Side-chain swaps in a minibinder against a bacterial polymerase beta nucleotidyltransferase domain-containing protein

Target sequence: MKDLISFFRRRRKIAAVYLFGSTATGRDHRGSDLDLAIVSKKRLSESERLALETELSSLLQRDVDLIVFGQATPLLQHQILKYGRLICENDPEERIRQEVQARTEYLDTRYLFREIPG

Starting binder: SAFEQQMEERRNRKKMRKAARKKLQEFLKGGSNEIVVNVPLPFTTPSGEIVTVPITTTLKVEDREAVRNNPAKALKLLLSGLEKKAKATREALA

Modelled complex:
């Protein structure tokens, strides 16, 4: 945990980090991936995301599944906000901005589905 | 759906990481000058069919000690190759 926080604190482009999945809910076991969602001030390319993921995996000696929060689907964003745990925050204003945007997009998605006759 | 595709992509990435890490470890024990990773991945087509496609990448290694000293870089290169081919496969099936 200390090494993971230090890793992200040095990266000002990263506004915040959520831990989610089985580790965040206390259901982790041997071989569980470490599921991380980063809130980035700027869009990340796949190459940039992969570089962070592999560097973290090497640092932590653990399999890491890294996603970029702002580039995830509304449903996944909702799950991260509902069940995830904020573990690092370099820029609270940006984190809150993306959280508000994600909650709004999720609610719009639910409203649309509820109005489609089934 | 977009969510279901995203979750499939995450599951596929996990398979790719496991396969690449296994082959990297095998490479470090042997004397080969290349790392070959082949992983069968499922893709859900727009019609809902699931098609399993073998995804392969090869990293040619000129300096084995460079890989030993920086295995994270080698893993990144392997995964970048696999992810590019997986993306191309999804686009071809779309």
């Amino acid at each position: 945990m200390k090494d993971l926080i230090s890793f992200f604190r040095r990266r000002r482009k990263i506004a915040a980090v959520y831990l989610f999945g089985s580790t965040a809910t206390g259901r982790d076991h041997r071989g569980s991936d470490l599921d991380l969602a980063i809130v980035s001030k700027k869009r990340l390319s796949e190459s940039e995301r992969l570089a962070l993921e592999t560097e973290l995996s090497s640092l932590l000696q653990r399999d890491v599944d890294l996603i970029v929060f702002g580039q995830a689907t509304p449903l996944l964003q909702h799950q991260i906000l509902k069940y995830g745990r904020l573990i690092c925050e370099n820029d609270p204003e940006e984190r809150i901005r993306q959280e508000v945007q994600a909650r709004t997009e999720y609610l719009d998605t639910r409203y649309l589905f509820r109005e489609i006759p089934g | 759906s977009a969510f279901e595709q995203q979750m499939e992509e995450r599951r596929n990435r996990k398979k790719m990481r496991k396969a690449a890490r296994k082959k990297l470890q095998e490479f470090l024990k042997g004397g080969s000058n290349e790392i070959v990773v082949n992983v069968p991945l499922p893709f859900t087509t727009p019609s809902g069919e699931i098609v399993t496609v073998p995804i392969t990448t090869t990293l040619k290694v000129e300096d084995r000690e460079a890989v030993r000293n920086n295995p994270a870089k080698a893993l990144k290169l392997l995964l970048s190759g696999l992810e590019k081919k997986a993306k191309a496969t999804r686009e071809a099936l779309a």

Nothing here is measured in a lab: every structure and outcome is a computed prediction.

1. Problem: Binder Arg13, in helix 1, forms a salt bridge with target Asp65 and lies against the like-charged Arg49. If I introduce R13Q, does predicted binding go down? Solution: Yes, sharply, and no reliable pose remains. The bridge, which neutral glutamine cannot make, probably outweighs any repulsion from Arg49.

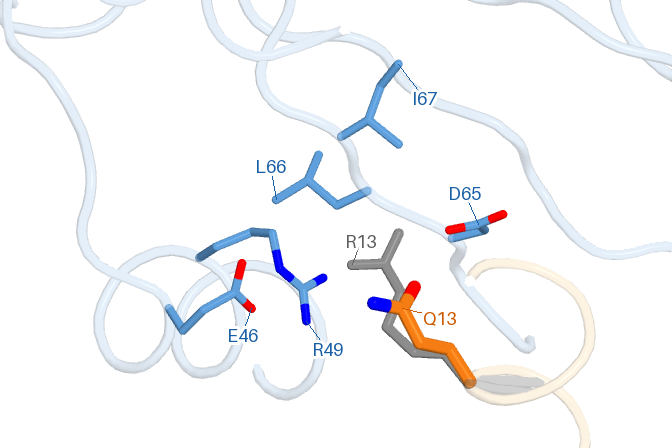
R13Q overlaid on the earlier pose near target Arg49 and Asp65, with the old side chain gray, the new one orange and target residues blue. The close-ups each come from a single predicted structure, whose polar contacts are dashed; the discussion ignores those that don't recur across predictions.

2. Problem: Binder Lys14 rests against target Asp33. Is the binder expected to bind better or worse after K14F? Solution: Much worse, with no dependable placement. A bulky aromatic ring likely makes a poor neighbor for a charged loop.

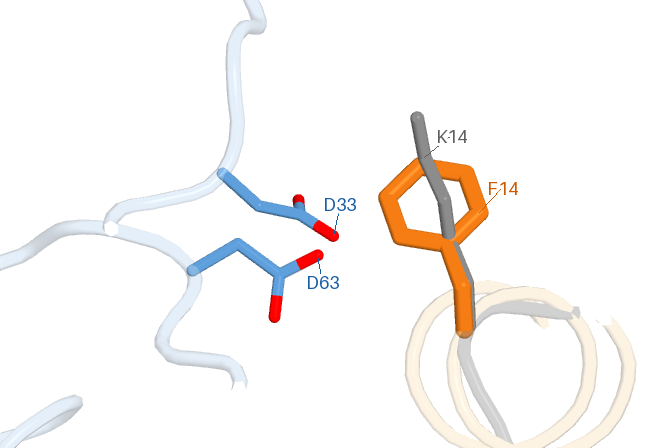
K14F overlaid on the earlier pose, with target Asp33 and Asp63.

3. Problem: Binder Gln6 contacts target Ala72, Thr73 and Leu76, hydrogen bonding to both the side chain and backbone of Thr73. What does Q6L do to the predicted strength of the complex? Solution: Weakens it greatly, leaving the pose uncertain. Leucine cannot supply those hydrogen bonds, which suggests that packing alone is insufficient here.

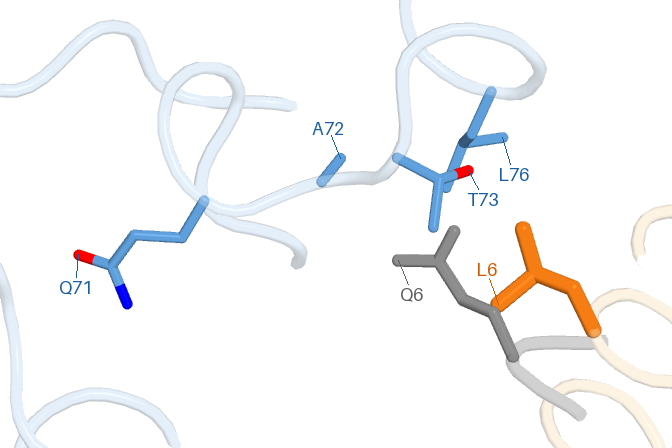
Q6L beside target Ala72, Thr73 and Leu76.

4. Problem: Binder Gln6 holds target Thr73, while binder Arg21 pairs with target Asp63 and hydrogen bonds to Ser57. If I introduce Q6I and R21Y, does modelled binding go down? Solution: Yes, steeply, and no convincing pose emerges. Isoleucine lacks a polar tip, as leucine does, but the two swaps cannot be judged separately.

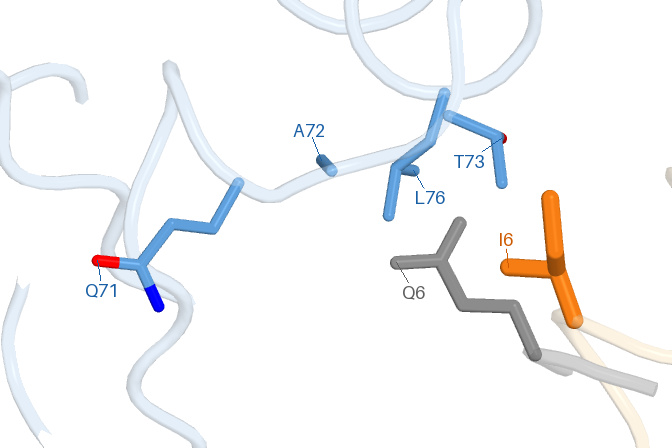
Q6I beside target Ala72, Thr73 and Leu76.

5. Problem: Binder Arg10 bridges target Asp35 and Asp65 and leans on Phe20; binder Ser80, in helix 3, grazes target Leu50. Is predicted binding better or worse after R10S and S80D? Solution: Far worse, without a trustworthy pose. Losing arginine's reach and charge is the likelier cause, though Asp80 may contribute.

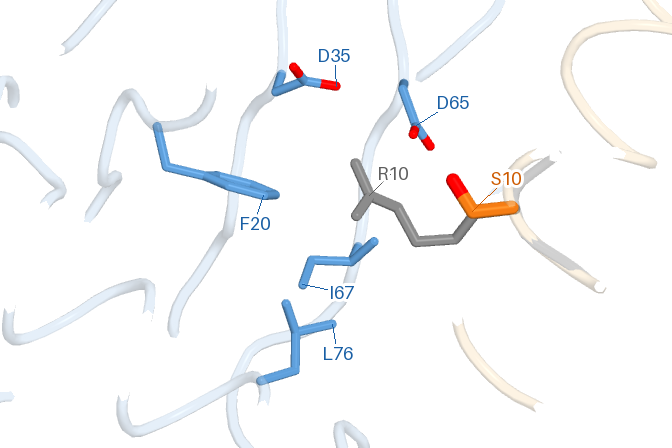
R10S overlaid on the earlier pose, with target Phe20, Asp35 and Asp65.

6. Problem: Binder Arg17 forms salt bridges with target Asp33, Glu53 and Asp63, and also contacts Asp65. What does R17M do to the complex's computed strength? Solution: Weakens it severely, and the binder finds no clear position. Methionine is long but uncharged, so this acidic cluster probably needs the positive charge.

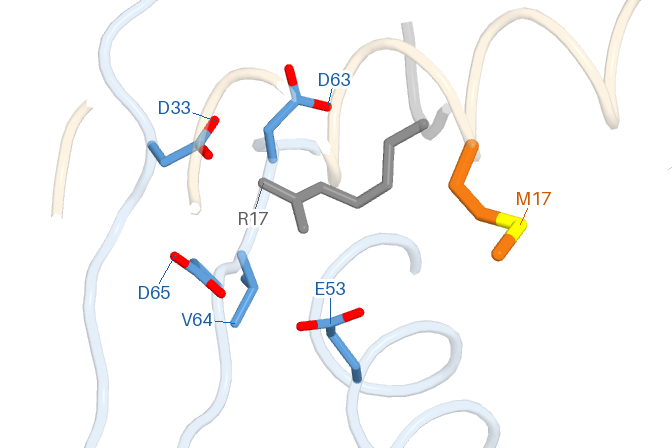
R17M among target Asp33, Glu53, Asp63 and Asp65.

7. Problem: Binder Leu77, in helix 3, has no consistent contact with the target. If I introduce L77D, does predicted binding go down? Solution: No, it goes up, and this design becomes the incumbent, the best so far. Asp77 makes no lasting contact either, so the contacts leave the gain unexplained.

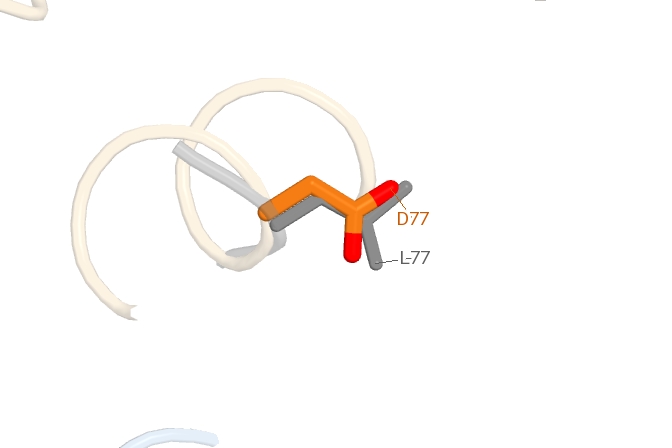
L77D, with no target residue close enough to draw.

8. Problem: Binder Leu75 sits against target Thr54. Is the binder expected to bind better or worse after L75R? Solution: Better, and the swap joins the incumbent. Arg75 hydrogen bonds to target Ser58, so a long polar side chain may suit this hydroxyl-bearing stretch of helix.

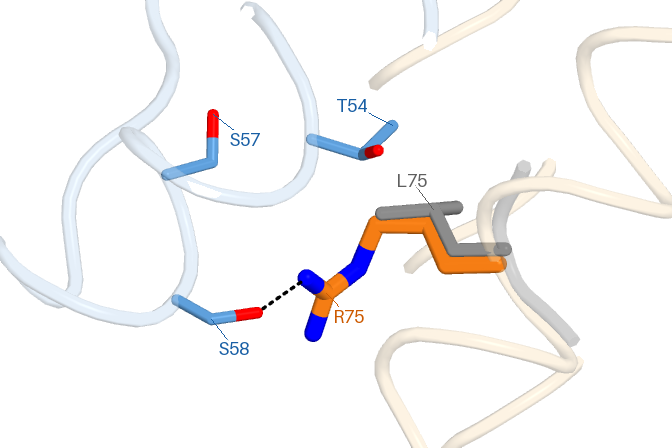
L75R near target Thr54, Ser57 and Ser58.

9. Problem: Binder Lys76 touches target Ala51 and Thr54. Binder Glu83 pairs with target Arg49 and contacts Leu50, but lies near the acidic Glu46 and Glu53. What do K76E and E83S do to predicted strength? Solution: Nothing notable, and the incumbent stays. Glu76 keeps the same contacts, while Ser83 only brushes target Glu46. Losing attraction and repulsion together may roughly balance out.

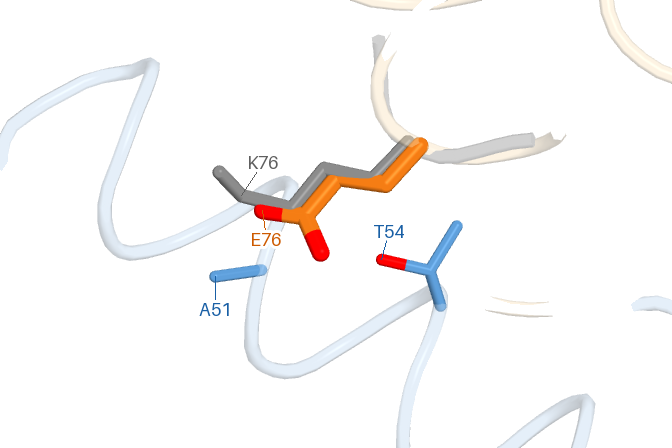
K76E beside target Ala51 and Thr54.

10. Problem: In the incumbent, binder Arg17 bridges target Asp33 and Glu53 and lies against Asp63 and Asp65. If I introduce R17D, does modelled binding go down? Solution: Yes, drastically, with no credible pose. Aspartate presumably repels these acids; together with R17M, this argues for a positive charge here.

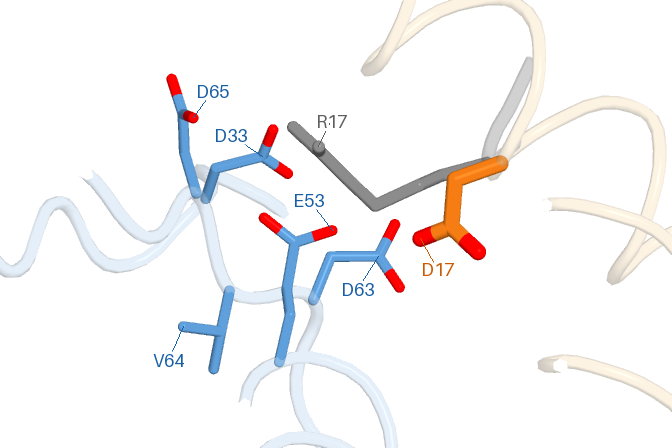
R17D overlaid on the earlier pose, with target Asp33, Glu53, Asp63 and Asp65.

11. Problem: Binder Ala2 and Ala72 just graze target Thr73 and Ser58, respectively. Is predicted binding better or worse after A2S and A72Q? Solution: Neither, it should be similar, so the incumbent stands. Ser2 remains marginal, and Gln72 settles against target Ser58. An added contact at the rim apparently need not help.

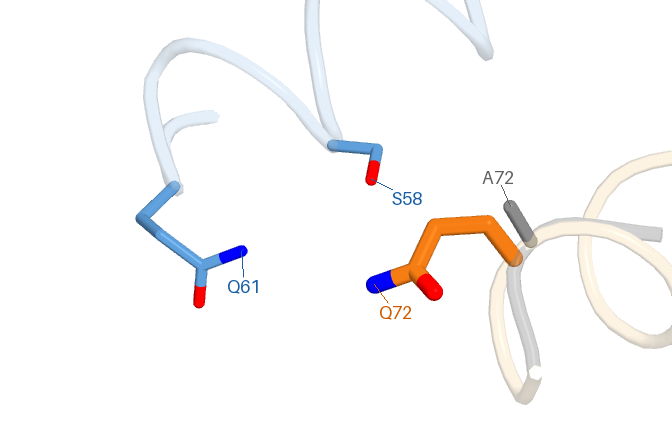
A72Q near target Ser58 and Gln61.

12. Problem: Binder Gln6 hydrogen bonds to target Thr73, and binder Lys76 contacts target Ala51 and Thr54. What do Q6E and K76L do to the complex's predicted strength? Solution: They strengthen it, and both enter the incumbent. Glu6 preserves glutamine's packing and hydrogen bonds, while binder Leu76 lies against target Leu50 and Thr54. Better hydrophobic packing or glutamate's stronger hydrogen-bond acceptance could be responsible; neither swap is tested alone.

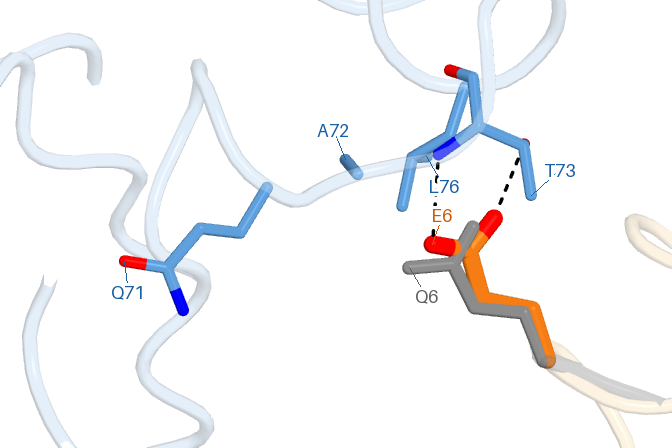
Q6E beside target Ala72, Thr73 and Leu76.

13. Problem: Binder Lys14 contacts target Asp33, and binder Glu83 engages target Arg49 and Leu50. If I introduce K14L and E83D, does computed binding go down? Solution: Yes, it drops. Leu14 hardly reaches Asp33, and Asp83 loses the bridge and packing while staying near target Glu46. Unlike serine, aspartate may keep the repulsion without the reward, but either swap could cause the decline.

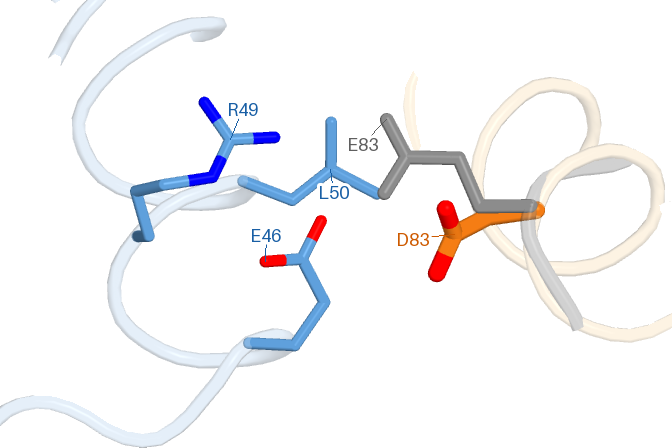
E83D near target Glu46, Arg49 and Leu50.

14. Problem: Binder Arg21 forms a salt bridge with target Asp63. Is the binder expected to bind better or worse after R21Q? Solution: Neither, and the incumbent keeps its arginine. Gln21 makes no persistent contact, but binder Arg17 picks up Asp63, which may compensate.

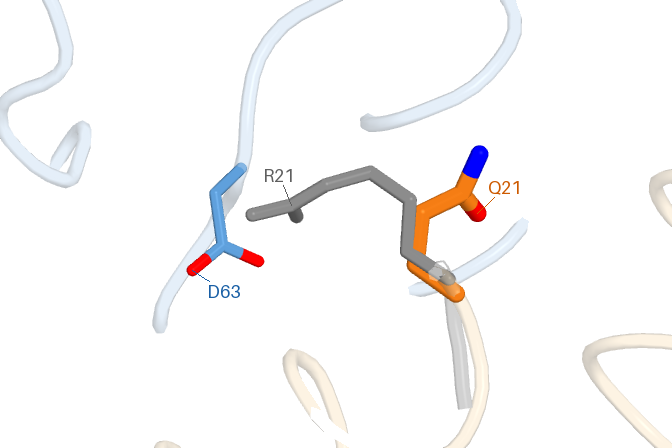
R21Q near target Asp63.

15. Problem: Binder Glu6 hydrogen bonds to target Thr73 and nestles against Ala72 and Leu76. What does E6K do to modelled strength? Solution: Weakens it greatly. Lys6 touches only Thr73, without hydrogen bonds, and binder Phe3 and Met7 lose target Leu76. The site seems to need an acceptor, which lysine's side chain lacks.

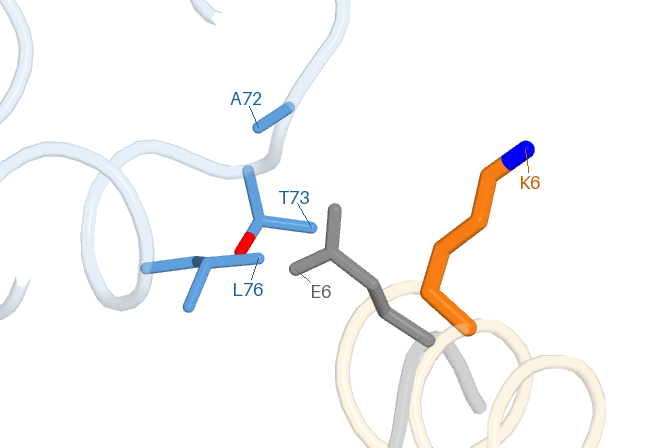
E6K beside target Ala72, Thr73 and Leu76.

16. Problem: Binder Arg75 now only skims target Thr54 and Ser58. If I introduce R75E, does predicted binding go down? Solution: Yes, it falls. Glu75 grazes Thr54 alone, and binder Lys14 takes over target Asp33 and Asp65 from binder Arg17. With so little direct contact, charge may matter: this face of the target is rich in acids.

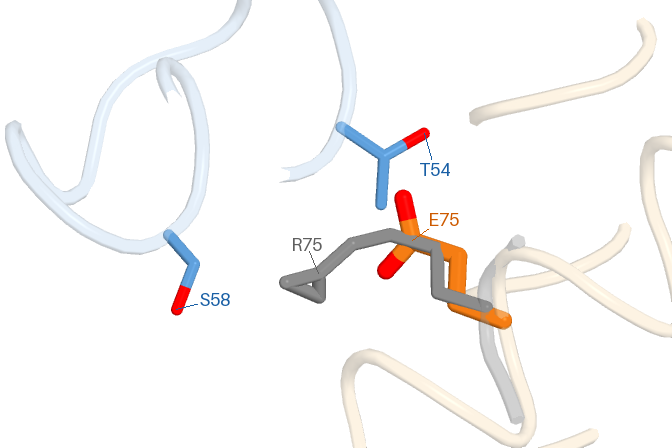
R75E near target Thr54 and Ser58.

17. Problem: Binder Glu6 holds target Thr73 through hydrogen bonds and contacts Ala72 and Leu76. Is predicted binding better or worse after E6Y? Solution: Much worse. Tyr6 lies against target Ile67 and Leu76, abandoning Thr73. Binder Arg10 gains packing on Asp65 but loses Ile67, while binder Met7 and Arg13 also shed contacts. The ring is probably too large to put its hydroxyl where glutamate's oxygens sit.

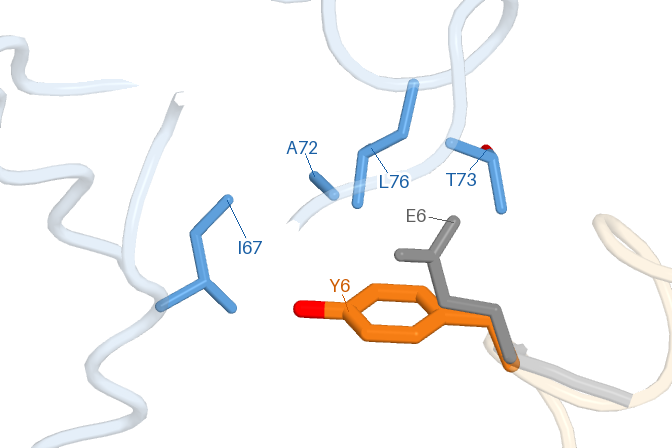
E6Y among target Ile67, Ala72, Thr73 and Leu76.

The best design overall comes from trial 12 and carries Q6E, L75R, K76L and L77D. It is predicted to bind far better than the start, with a confidently modelled interface.

Final binder: SAFEQEMEERRNRKKMRKAARKKLQEFLKGGSNEIVVNVPLPFTTPSGEIVTVPITTTLKVEDREAVRNNPAKARLDLLSGLEKKAKATREALA

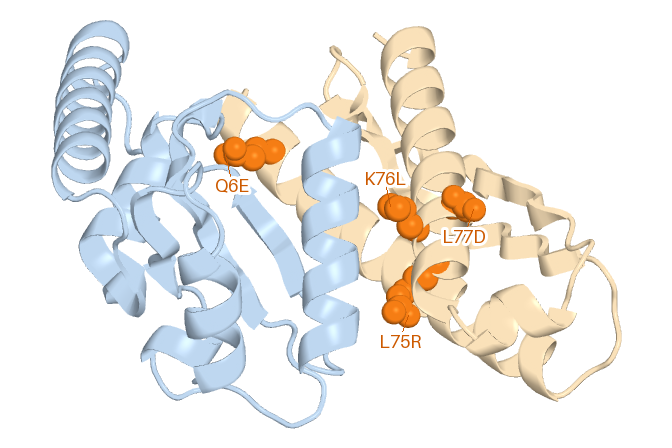
The final complex, with the target pale blue, the binder pale orange and side chains that differ from the start as orange spheres.

What does this target want? The predictions favor a positively charged helix 1, with binder Arg10, Arg13 and Arg17 facing the acidic patch of target Asp33, Asp35, Glu53 and Asp65. They favor lysine over hydrophobic residues at binder position 14, whereas Arg21 appears replaceable by glutamine. Binder position 6 does best with glutamate or glutamine, hydrogen bonding to target Thr73. Beside it, binder Phe3 and Met7 cover target Leu76, though neither is varied.

In helix 3, the favored arrangement has binder Leu76 and Leu79 against target Leu50, arginine at 75 and, for unexplained reasons, aspartate at 77. Binder Glu83 pairs with target Arg49 but may be dispensable. The predictions argue against removing the central positive charges, placing an acid at binder position 17 or 75, or putting a hydrophobic, aromatic or positive side chain at position 6.